# Designing a minibinder against a CopG family protein

The target is a ribbon-helix-helix protein of the CopG family, from Paracoccaceae.

Target sequence: MRESDDMTQHRLVTLRLPTDLIAKIEAAARLQEETPAELIRRSLSDALREAPSVVQKNEMAVITAAFDKAQGWLDLQAKLRKAGFVLRLEDERLGLHEWPSDRFVLWIEEIGHSLTDLMLQYRAPFPGALTRRAGLAPREVGVTGRGRHPGRAA

Starting binder sequence: SKEELLKELKEVIKRASVNFSKKDRKELEKYYKEAKKLVNKPEPDSDEILKPAMKMVKIFEKYLIKNPEDYMEAFNILYELL

The two are predicted to dock like this:
């Protein structure tokens, strides 16, 4: 467990930016339907991301075969892991990473796939999306989670 | 860690299987023990782990309509164990 996942630390930073840049940021954020702050954070994260690992032709063939042959999320995970890769969910996109180094390789859209298409193909959501830490308290989801009580399909 | 994942999976099984048939509970426990043994090998093989993992997912799927959250939690854990 990574401690930063439980307690995301933020620090307020104040920057003086040229007014022309601010206007461009605001316009771009509107087009992308996000706040200026979200755009800035995403853009800095992308800019500071480590350069992608280079994948050789024979490795790409194995990766392509894994996507072509897999018949479900667990099958895909097993095939990719054996080939030295893993999928990570970032901002509703799947990134291929080397395993165990966890270095970024490519977005699966670059090889003709997408999260949405795979979810439709496998008829299941991506199971590697751990968006929250599960509490140990019994029934905490059913008690604290207001809204629709399950008695039927989710 | 894999030890934590296995512990979490056992907790999900205990919680969810209360509403499962006796047969399904026994099979689920059998596949859990098989997967745990395979995960703890010195050189784990994802192809070997996949078999009991898929069996467990199929059992949870039989109860998906009433327990979608337990299905997804088990599915997530099994995915990470591979």
């Amino acid at each position: 467990m990574r401690e930063s996942d439980d307690m995301t630390q933020h620090r307020l930073v104040t920057l003086r930016l040229p007014t022309d840049l601010i206007a461009k940021i605001e316009a771009a954020a509107r087009l992308q339907e996000e706040t200026p702050a979200e755009l800035i954070r995403r853009s800095l994260s992308d800019a500071l991301r480590e350069a992608p690992s280079v994948v050789q032709k024979n490795e790409m063939a194995v990766i392509t075969a894994a996507f072509d042959k897999a018949q479900g999320w667990l099958d895909l995970q097993a095939k990719l892991r054996k080939a030295g890769f893993v999928l990570r969910l970032e901002d509703e996109r799947l990134g291929l990473h080397e395993w165990p180094s966890d270095r970024f390789v490519l977005w699966i859209e670059e090889i003709g796939h997408s999260l949405t298409d795979l979810m439709l193909q496998y008829r299941a959501p991506f199971p590697g999306a751990l968006t929250r830490r599960a509490g140990l308290a019994p029934r905490e989801v059913g008690v604290t989670g207001r809204g629709r009580h399950p008695g039927r399909a989710a | 860690s894999k030890e934590e994942l296995l512990k979490e999976l056992k907790e999900v099984i205990k919680r969810a299987s209360v509403n499962f048939s006796k047969k399904d509970r026994k099979e689920l426990e059998k596949y859990y023990k098989e997967a745990k043994k395979l995960v703890n090998k010195p050189e784990p093989d994802s192809d070997e782990i996949l078999k009991p993992a898929m069996k467990m997912v199929k059992i949870f799927e039989k109860y998906l309509i009433k327990n979608p959250e337990d299905y997804m939690e088990a599915f997530n854990i099994l995915y990470e164990l591979l």

All structures and binding effects here are computed rather than measured, and they may be mistaken.

## Helix 3 and the loop before it

The first mutant of the binder is Leu50→Trp/Ile65→Leu/Pro68→Ala. Leu50, in helix 3, rests against target Leu74 and Asp75, while the other two have no steady contact. The result is a large predicted loss, and the starting design remains the incumbent, the best so far. The mutant has no reliable bound pose, possibly because tryptophan is too bulky here, though the other swaps may contribute.

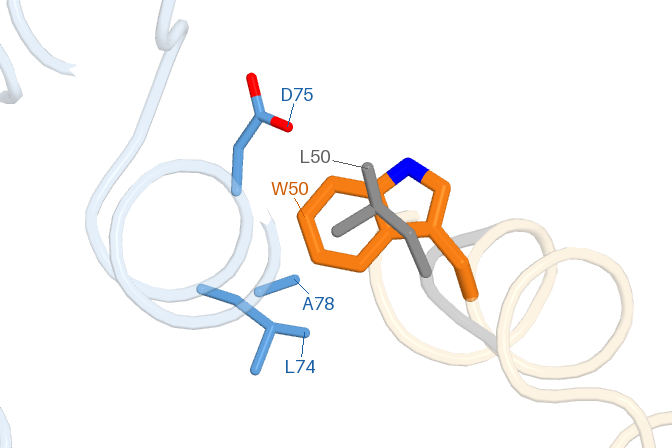
Leu50→Trp is shown beside target Leu74, Asp75 and Ala78, with the old side chain gray, the new one orange and target residues blue. These views use one predicted model apiece and draw its polar contacts as dashes; a bond that most other predictions lack is treated as absent in the text.

Glu4→Phe/Leu50→Ala/Ala53→Gln changes the same leucine, along with Glu4, which makes no contact from helix 1, and Ala53, which grazes target Leu74. A predicted loss follows. The binder shifts, bringing Phe4 onto target Leu136 and Gln53 onto target Leu74, but Ala50 hardly reaches target Ala78. The added contacts may not repay the lost leucine packing.

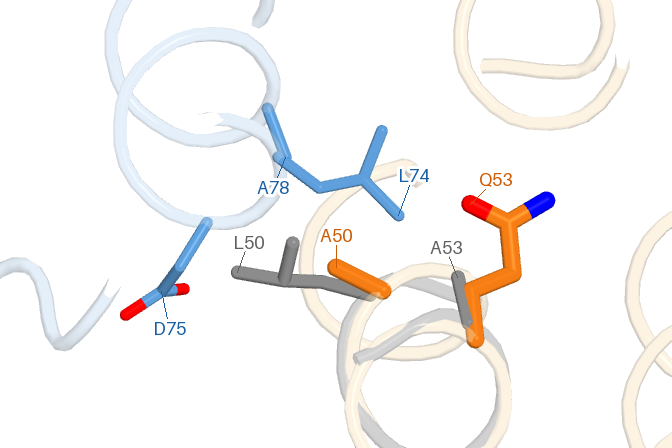
Leu50→Ala/Ala53→Gln appears near target Leu74, Asp75 and Ala78, with the old binder overlaid on the new pose.

Asp45→Gln replaces a loop residue that forms a salt bridge with target Lys82. Alone, it causes a large predicted loss. No dependable pose emerges, suggesting that this design needs either the charge pair or aspartate's ability to cap the start of helix 3.

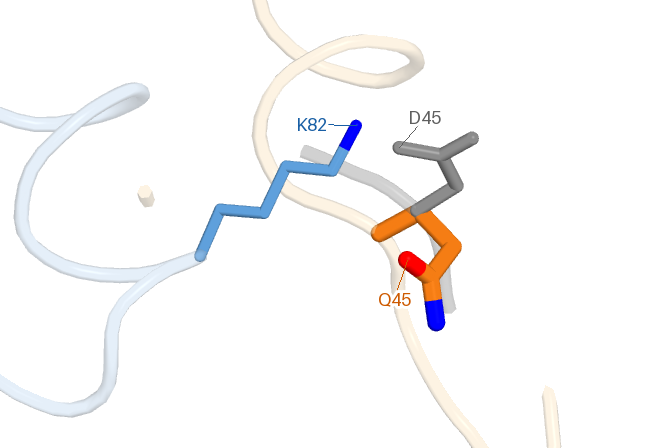
Asp45→Gln is shown with target Lys82.

Ile65→Asp alters the far end of helix 3, where isoleucine has no steady target partner. It brings a predicted gain and becomes the incumbent. The pose shifts, but Asp65 has no steady partner either, so contacts do not explain the gain.

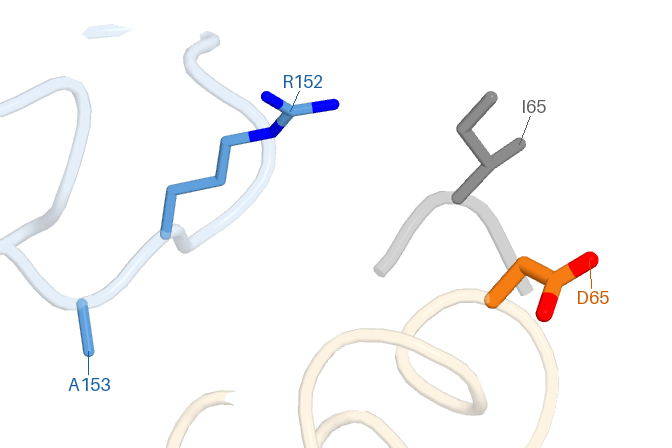
Ile65→Asp is shown with target Arg152 and Ala153.

## The face formed by helices 3 and 4

In Asp47→Tyr/Glu61→Pro/Asn76→Gln, the old Asp47 pairs with target Lys82, Glu61 makes no contact, and Asn76, in helix 4, meets target Pro127, Leu130 and Arg132. The predicted loss is large. Tyr47 lies against target Ala78, Lys79 and Lys82 without a salt bridge, and Gln76 keeps only target Pro127. Both changes could be costly, as could a proline that interrupts the backbone hydrogen bonds of helix 3.

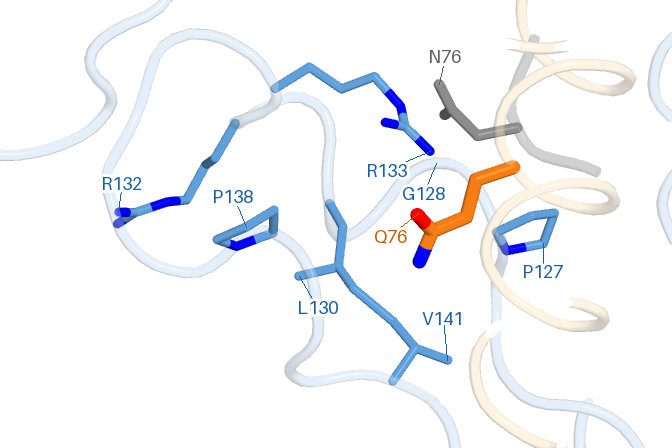
Asn76→Gln appears among target residues including Pro127, Leu130 and Arg132.

Next comes Val57→Asp/Glu61→Val/Tyr79→Met. In helix 3, Val57 brushes target Leu74 and Glu61 is unengaged. In helix 4, Tyr79 spreads over target Trp73, Leu74, Gln77 and Phe126 through Gly128, hydrogen bonding to that glutamine. This mutant yields a predicted gain, and all three swaps enter the incumbent.

In the shifted pose, Met79 lies along target Leu74, Gln77 and Arg81, with a backbone hydrogen bond to the arginine. Asp57 meets target Leu74, Val61 meets target Ala124, and binder Leu64 reaches target Ala124 and Pro125. Binder Asp45 gives up its salt bridge, so that pair seems dispensable in this pose. A flexible methionine and a nonpolar valine plausibly let more of helix 3 settle onto the target, but no single swap can be credited.

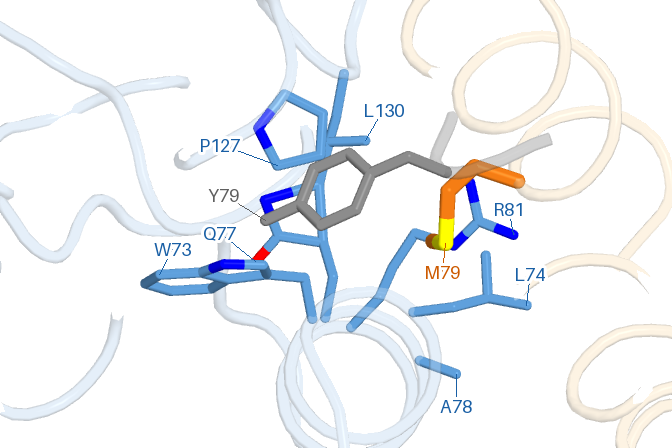
Tyr79→Met appears among target residues including Trp73, Leu74, Gln77 and Arg81.

Leu5→Asn/Leu64→Phe/Ile77→Lys changes the leucine now touching target Ala124 and Pro125, plus noncontacting residues in helices 1 and 4. Predicted binding is essentially unchanged, and the incumbent stays. Phe64 retains only target Pro125, while a shift brings binder Met72 to target Leu130, perhaps an even trade.

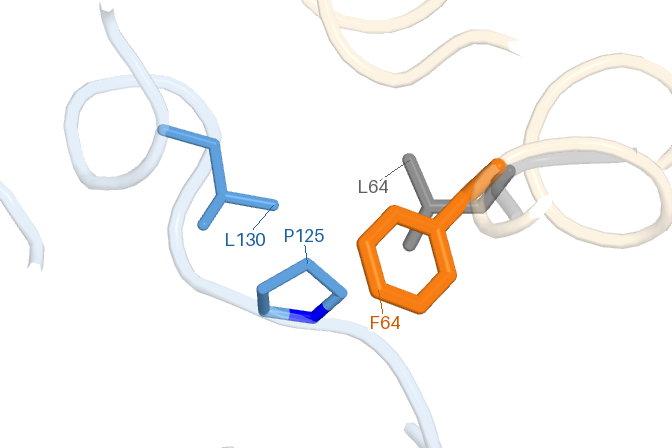
Leu64→Phe appears near target Pro125 and Leu130, with the old binder overlaid on the new pose.

Tyr71→Ile/Glu73→Val/Met79→Phe lies wholly in helix 4. Tyr71 leans on target Pro127, Glu73 has no partner, and Met79 spans target Leu74, Gln77 and Arg81. A large predicted loss results, with no credible pose. Isoleucine may cover the proline less well than a ring does, and phenylalanine may be too rigid to follow methionine's path.

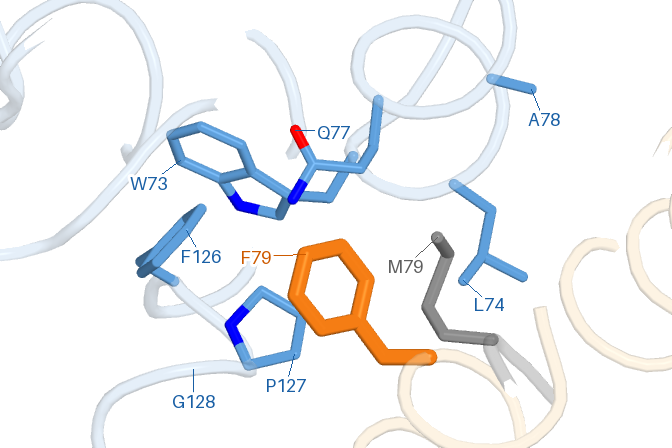
Met79→Phe appears among target residues including Trp73, Leu74 and Gln77.

Leu50→Gly/Phe75→Val/Leu78→Lys replaces three binder residues gathered around target Leu74. Leu50 also touches target Ala78, and Phe75 reaches target Trp73, Gln77 and Pro127. The mutant suffers a large predicted loss and cannot be placed with confidence. Shrinking two nonpolar side chains and charging a third probably dismantles the hydrophobic center of the interface.

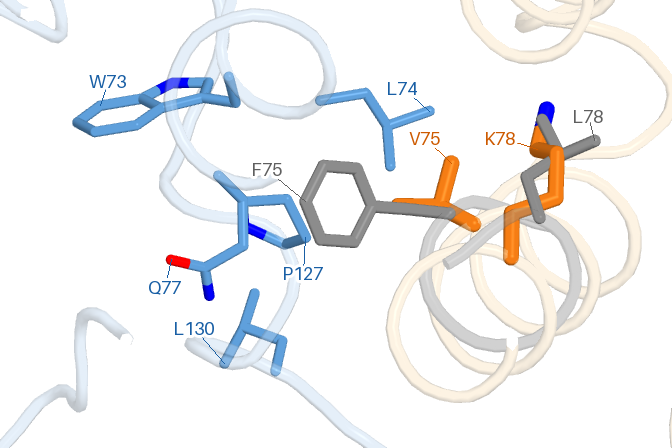
Phe75→Val/Leu78→Lys appears among target residues including Trp73, Leu74 and Pro127.

## Helix 4 and the target loop around Pro127

Met72→Ile changes a single residue resting on target Pro127. The prediction stays about level, and the swap is not kept. Ile72 only grazes target Val143, which suggests that methionine's contact with the proline adds little.

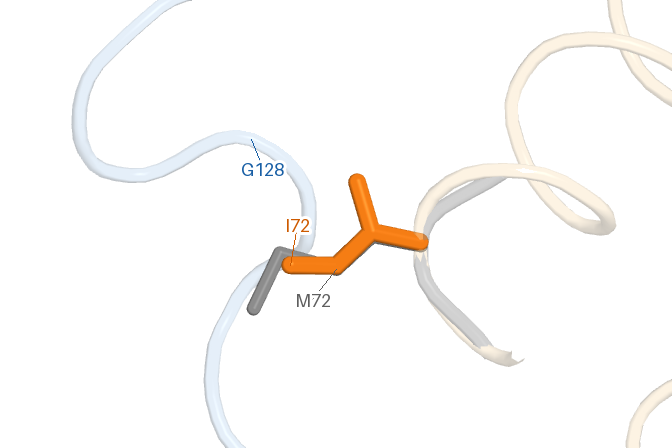
Met72→Ile appears near target Gly128, with the old binder overlaid on the new pose.

Glu73→Asp/Phe75→Arg/Asn76→Asp revisits the ring that sits against target Trp73, Leu74, Gln77 and Pro127. Binder Glu73 has no contact, and Asn76 now only skims target Gly128 through Leu130. The outcome is a large predicted loss, with no trustworthy pose. Putting arginine's charge into a mostly nonpolar site is a likely cause, although it is not tested alone.

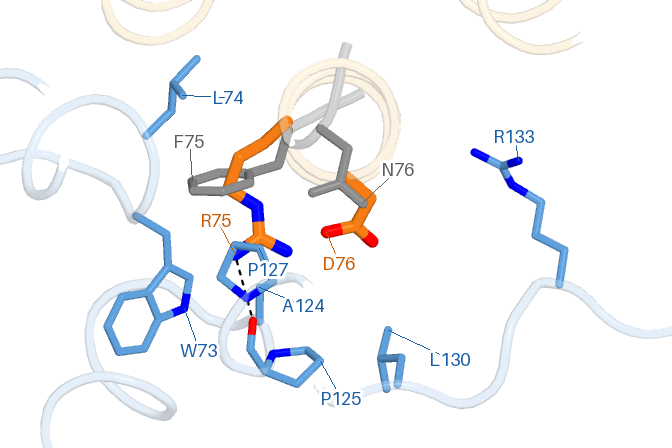
Phe75→Arg/Asn76→Asp appears among target residues including Trp73, Leu74, Pro127 and Leu130.

Val61→Glu/Phe75→Tyr/Asn76→Ser alters the same ring and asparagine, together with the valine on target Ala124. Here too the predicted loss is large. Glu61 barely reaches target Tyr122, Tyr75 keeps the ring's partners except target Gln77, and Ser76 meets target Arg133. Binder Leu64 and Tyr71 let go of target Pro125 and Pro127, respectively. The added charge and the ring's hydroxyl may each be hard to accommodate on this nonpolar surface.

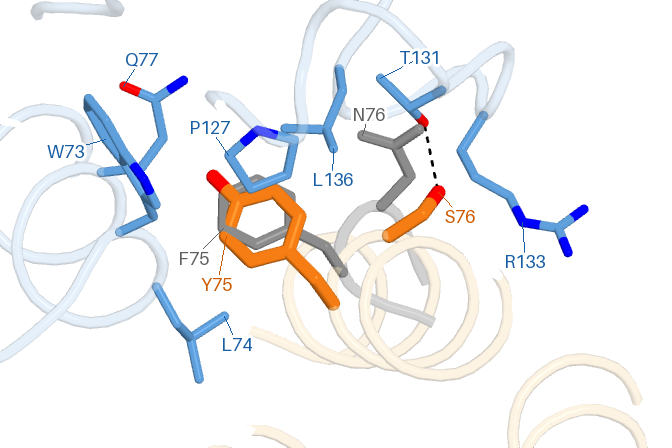
Phe75→Tyr/Asn76→Ser appears among target residues including Trp73, Leu74, Pro127 and Arg133.

## Around target Leu74 and Asp75

In Leu50→Phe/Glu73→Gln/Glu80→Arg, the leucine starts against target Leu74 and Ala78, Glu73 is unengaged, and Glu80 brushes target Arg132. Together the swaps give a large predicted loss. The binder moves, Phe50 touches target Asp75 and Ala78, and neither Gln73 nor Arg80 finds a partner. Leucine may be the best-fitting size at position 50, since mutants with larger and smaller residues all lose, though each carries other swaps.

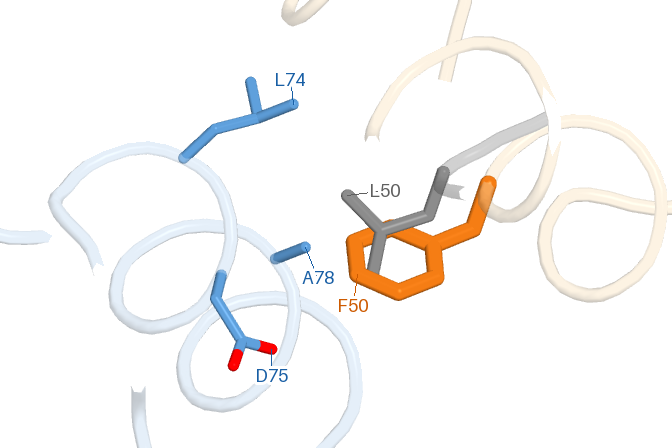
Leu50→Phe is shown with target Leu74, Asp75 and Ala78.

Asp57→Gly removes a helix 3 side chain that lies against target Leu74. This one swap produces a large predicted loss. Gly57 makes no steady contact and the pose shifts. The cost probably comes from lost packing, from glycine's tendency to loosen a helix, or from both.

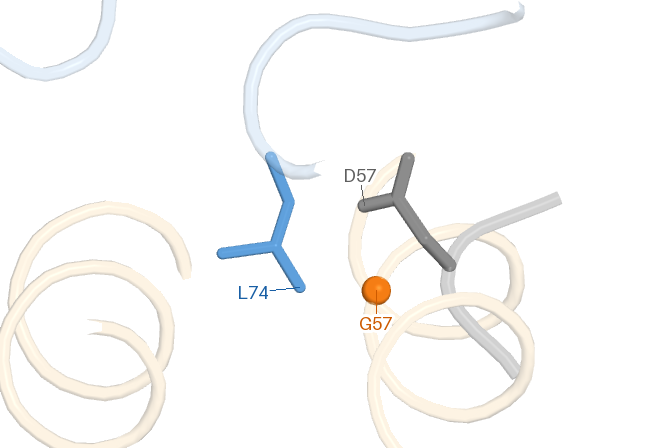
Asp57→Gly is shown with target Leu74.

Lys58→Arg/Val61→Ser/Tyr71→Phe involves a lysine with no steady contact, the valine on target Ala124 and the tyrosine on target Pro127. The calculation returns a large predicted loss. In a shifted pose, Phe71 covers target Ala124 and Pro127, while Arg58 and Ser61 engage nothing. Since the ring still packs, losing valine's nonpolar contact is the likelier cause, consistent with the mutant that restores Glu61.

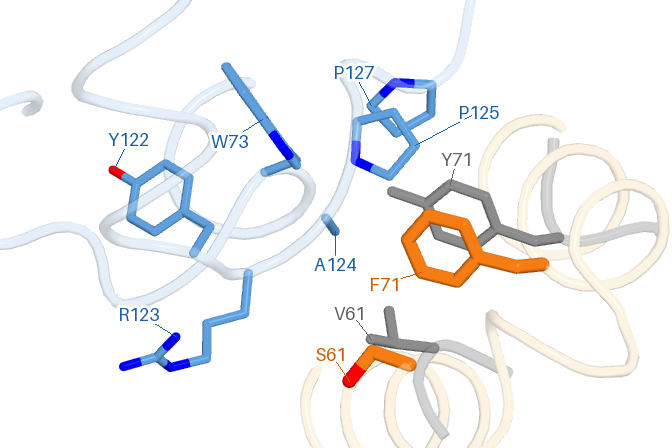
Val61→Ser/Tyr71→Phe appears among target residues including Ala124, Pro125 and Pro127.

Lys36→Glu/Met54→Ile/Met72→Ile changes a noncontacting lysine in helix 2 and two methionines, Met54 on target Asp75 and Met72 on target Pro127. A predicted gain makes this mutant the incumbent. Each isoleucine keeps its predecessor's partner, and in the shifted pose binder Lys58 hydrogen bonds to target Gln71. Met72→Ile alone is neutral, so the benefit presumably comes from the other swaps or the combination. The shorter Ile54 might, for example, let helix 3 approach more closely.

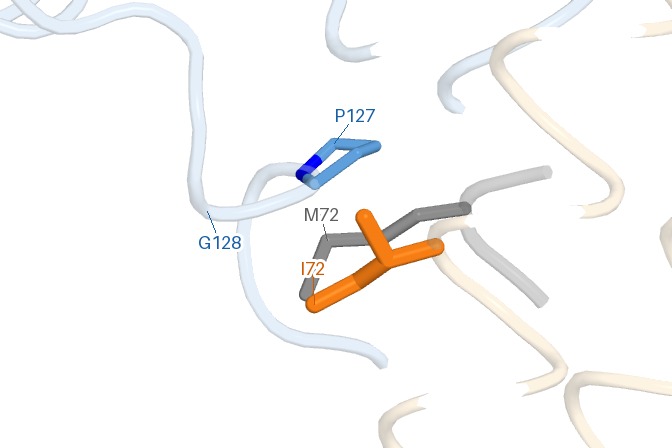
Met72→Ile is shown with target Pro127 and Gly128.

Ile54→Tyr/Lys58→Asn/Asn76→Asp replaces the isoleucine on target Asp75, the lysine bonded to target Gln71, and an asparagine that now lacks steady contact. It incurs a large predicted loss. Tyr54 touches target Asp75 and takes over the hydrogen bond to target Gln71, which Asn58 scarcely reaches. Asp76 forms a salt bridge with target Arg152. As the pose shifts, however, binder Phe75 leaves target Gln77 and Met79 leaves target Ala78, so the new polar contacts may come at the expense of central packing.

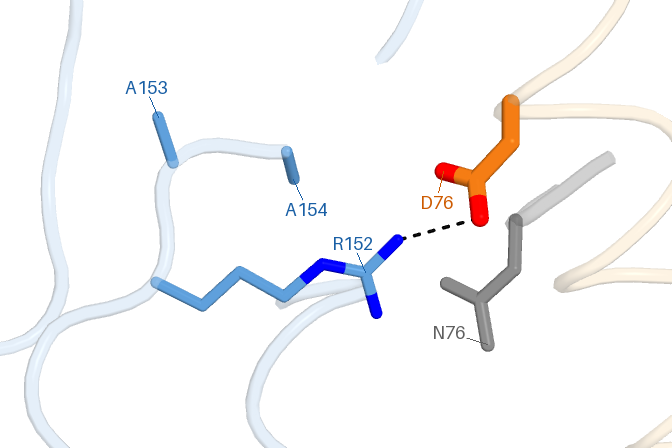
Asn76→Asp is shown with target Arg152, Ala153 and Ala154.

## The whole interface

The best design overall carries Lys36→Glu/Met54→Ile/Val57→Asp/Glu61→Val/Ile65→Asp/Met72→Ile/Tyr79→Met. It shows a large predicted gain over the start, and its interface is modelled with confidence.

Final binder sequence: SKEELLKELKEVIKRASVNFSKKDRKELEKYYKEAEKLVNKPEPDSDEILKPAIKMDKIFVKYLDKNPEDYIEAFNILMELL

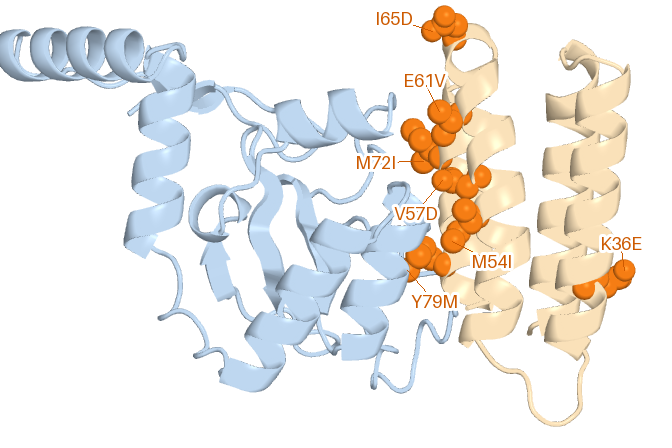
The final complex is shown with the target pale blue, the binder pale orange and side chains that differ from the start as orange spheres.

The predictions favor a binder that lays a mostly nonpolar face across both the target helix bearing Trp73 and Leu74 and the target loop from Ala124 to Pro127. On binder helix 4, this means phenylalanine at 75 to span the two surfaces, leucine at 78, a flexible methionine at 79 and an aromatic ring at 71. Position 72 accepts methionine or isoleucine. On helix 3, aliphatic residues are favored at 50, 54 and 61, while 64 appears to tolerate leucine or phenylalanine.

Polar residues complete the favored design. Binder Asp47 pairs with target Lys82, Lys58 bonds to target Gln71, and Asp57 rests on target Leu74. Binder Asp65 helps without any steady contact.

The predictions disfavor glycine at binder position 57 and, in the starting pose, glutamine at 45. With less certainty, because the swaps come in groups, they also disfavor resizing Leu50, making position 61 polar, replacing Phe75 with a smaller or more polar residue, and trading central packing for polar contacts at the edge.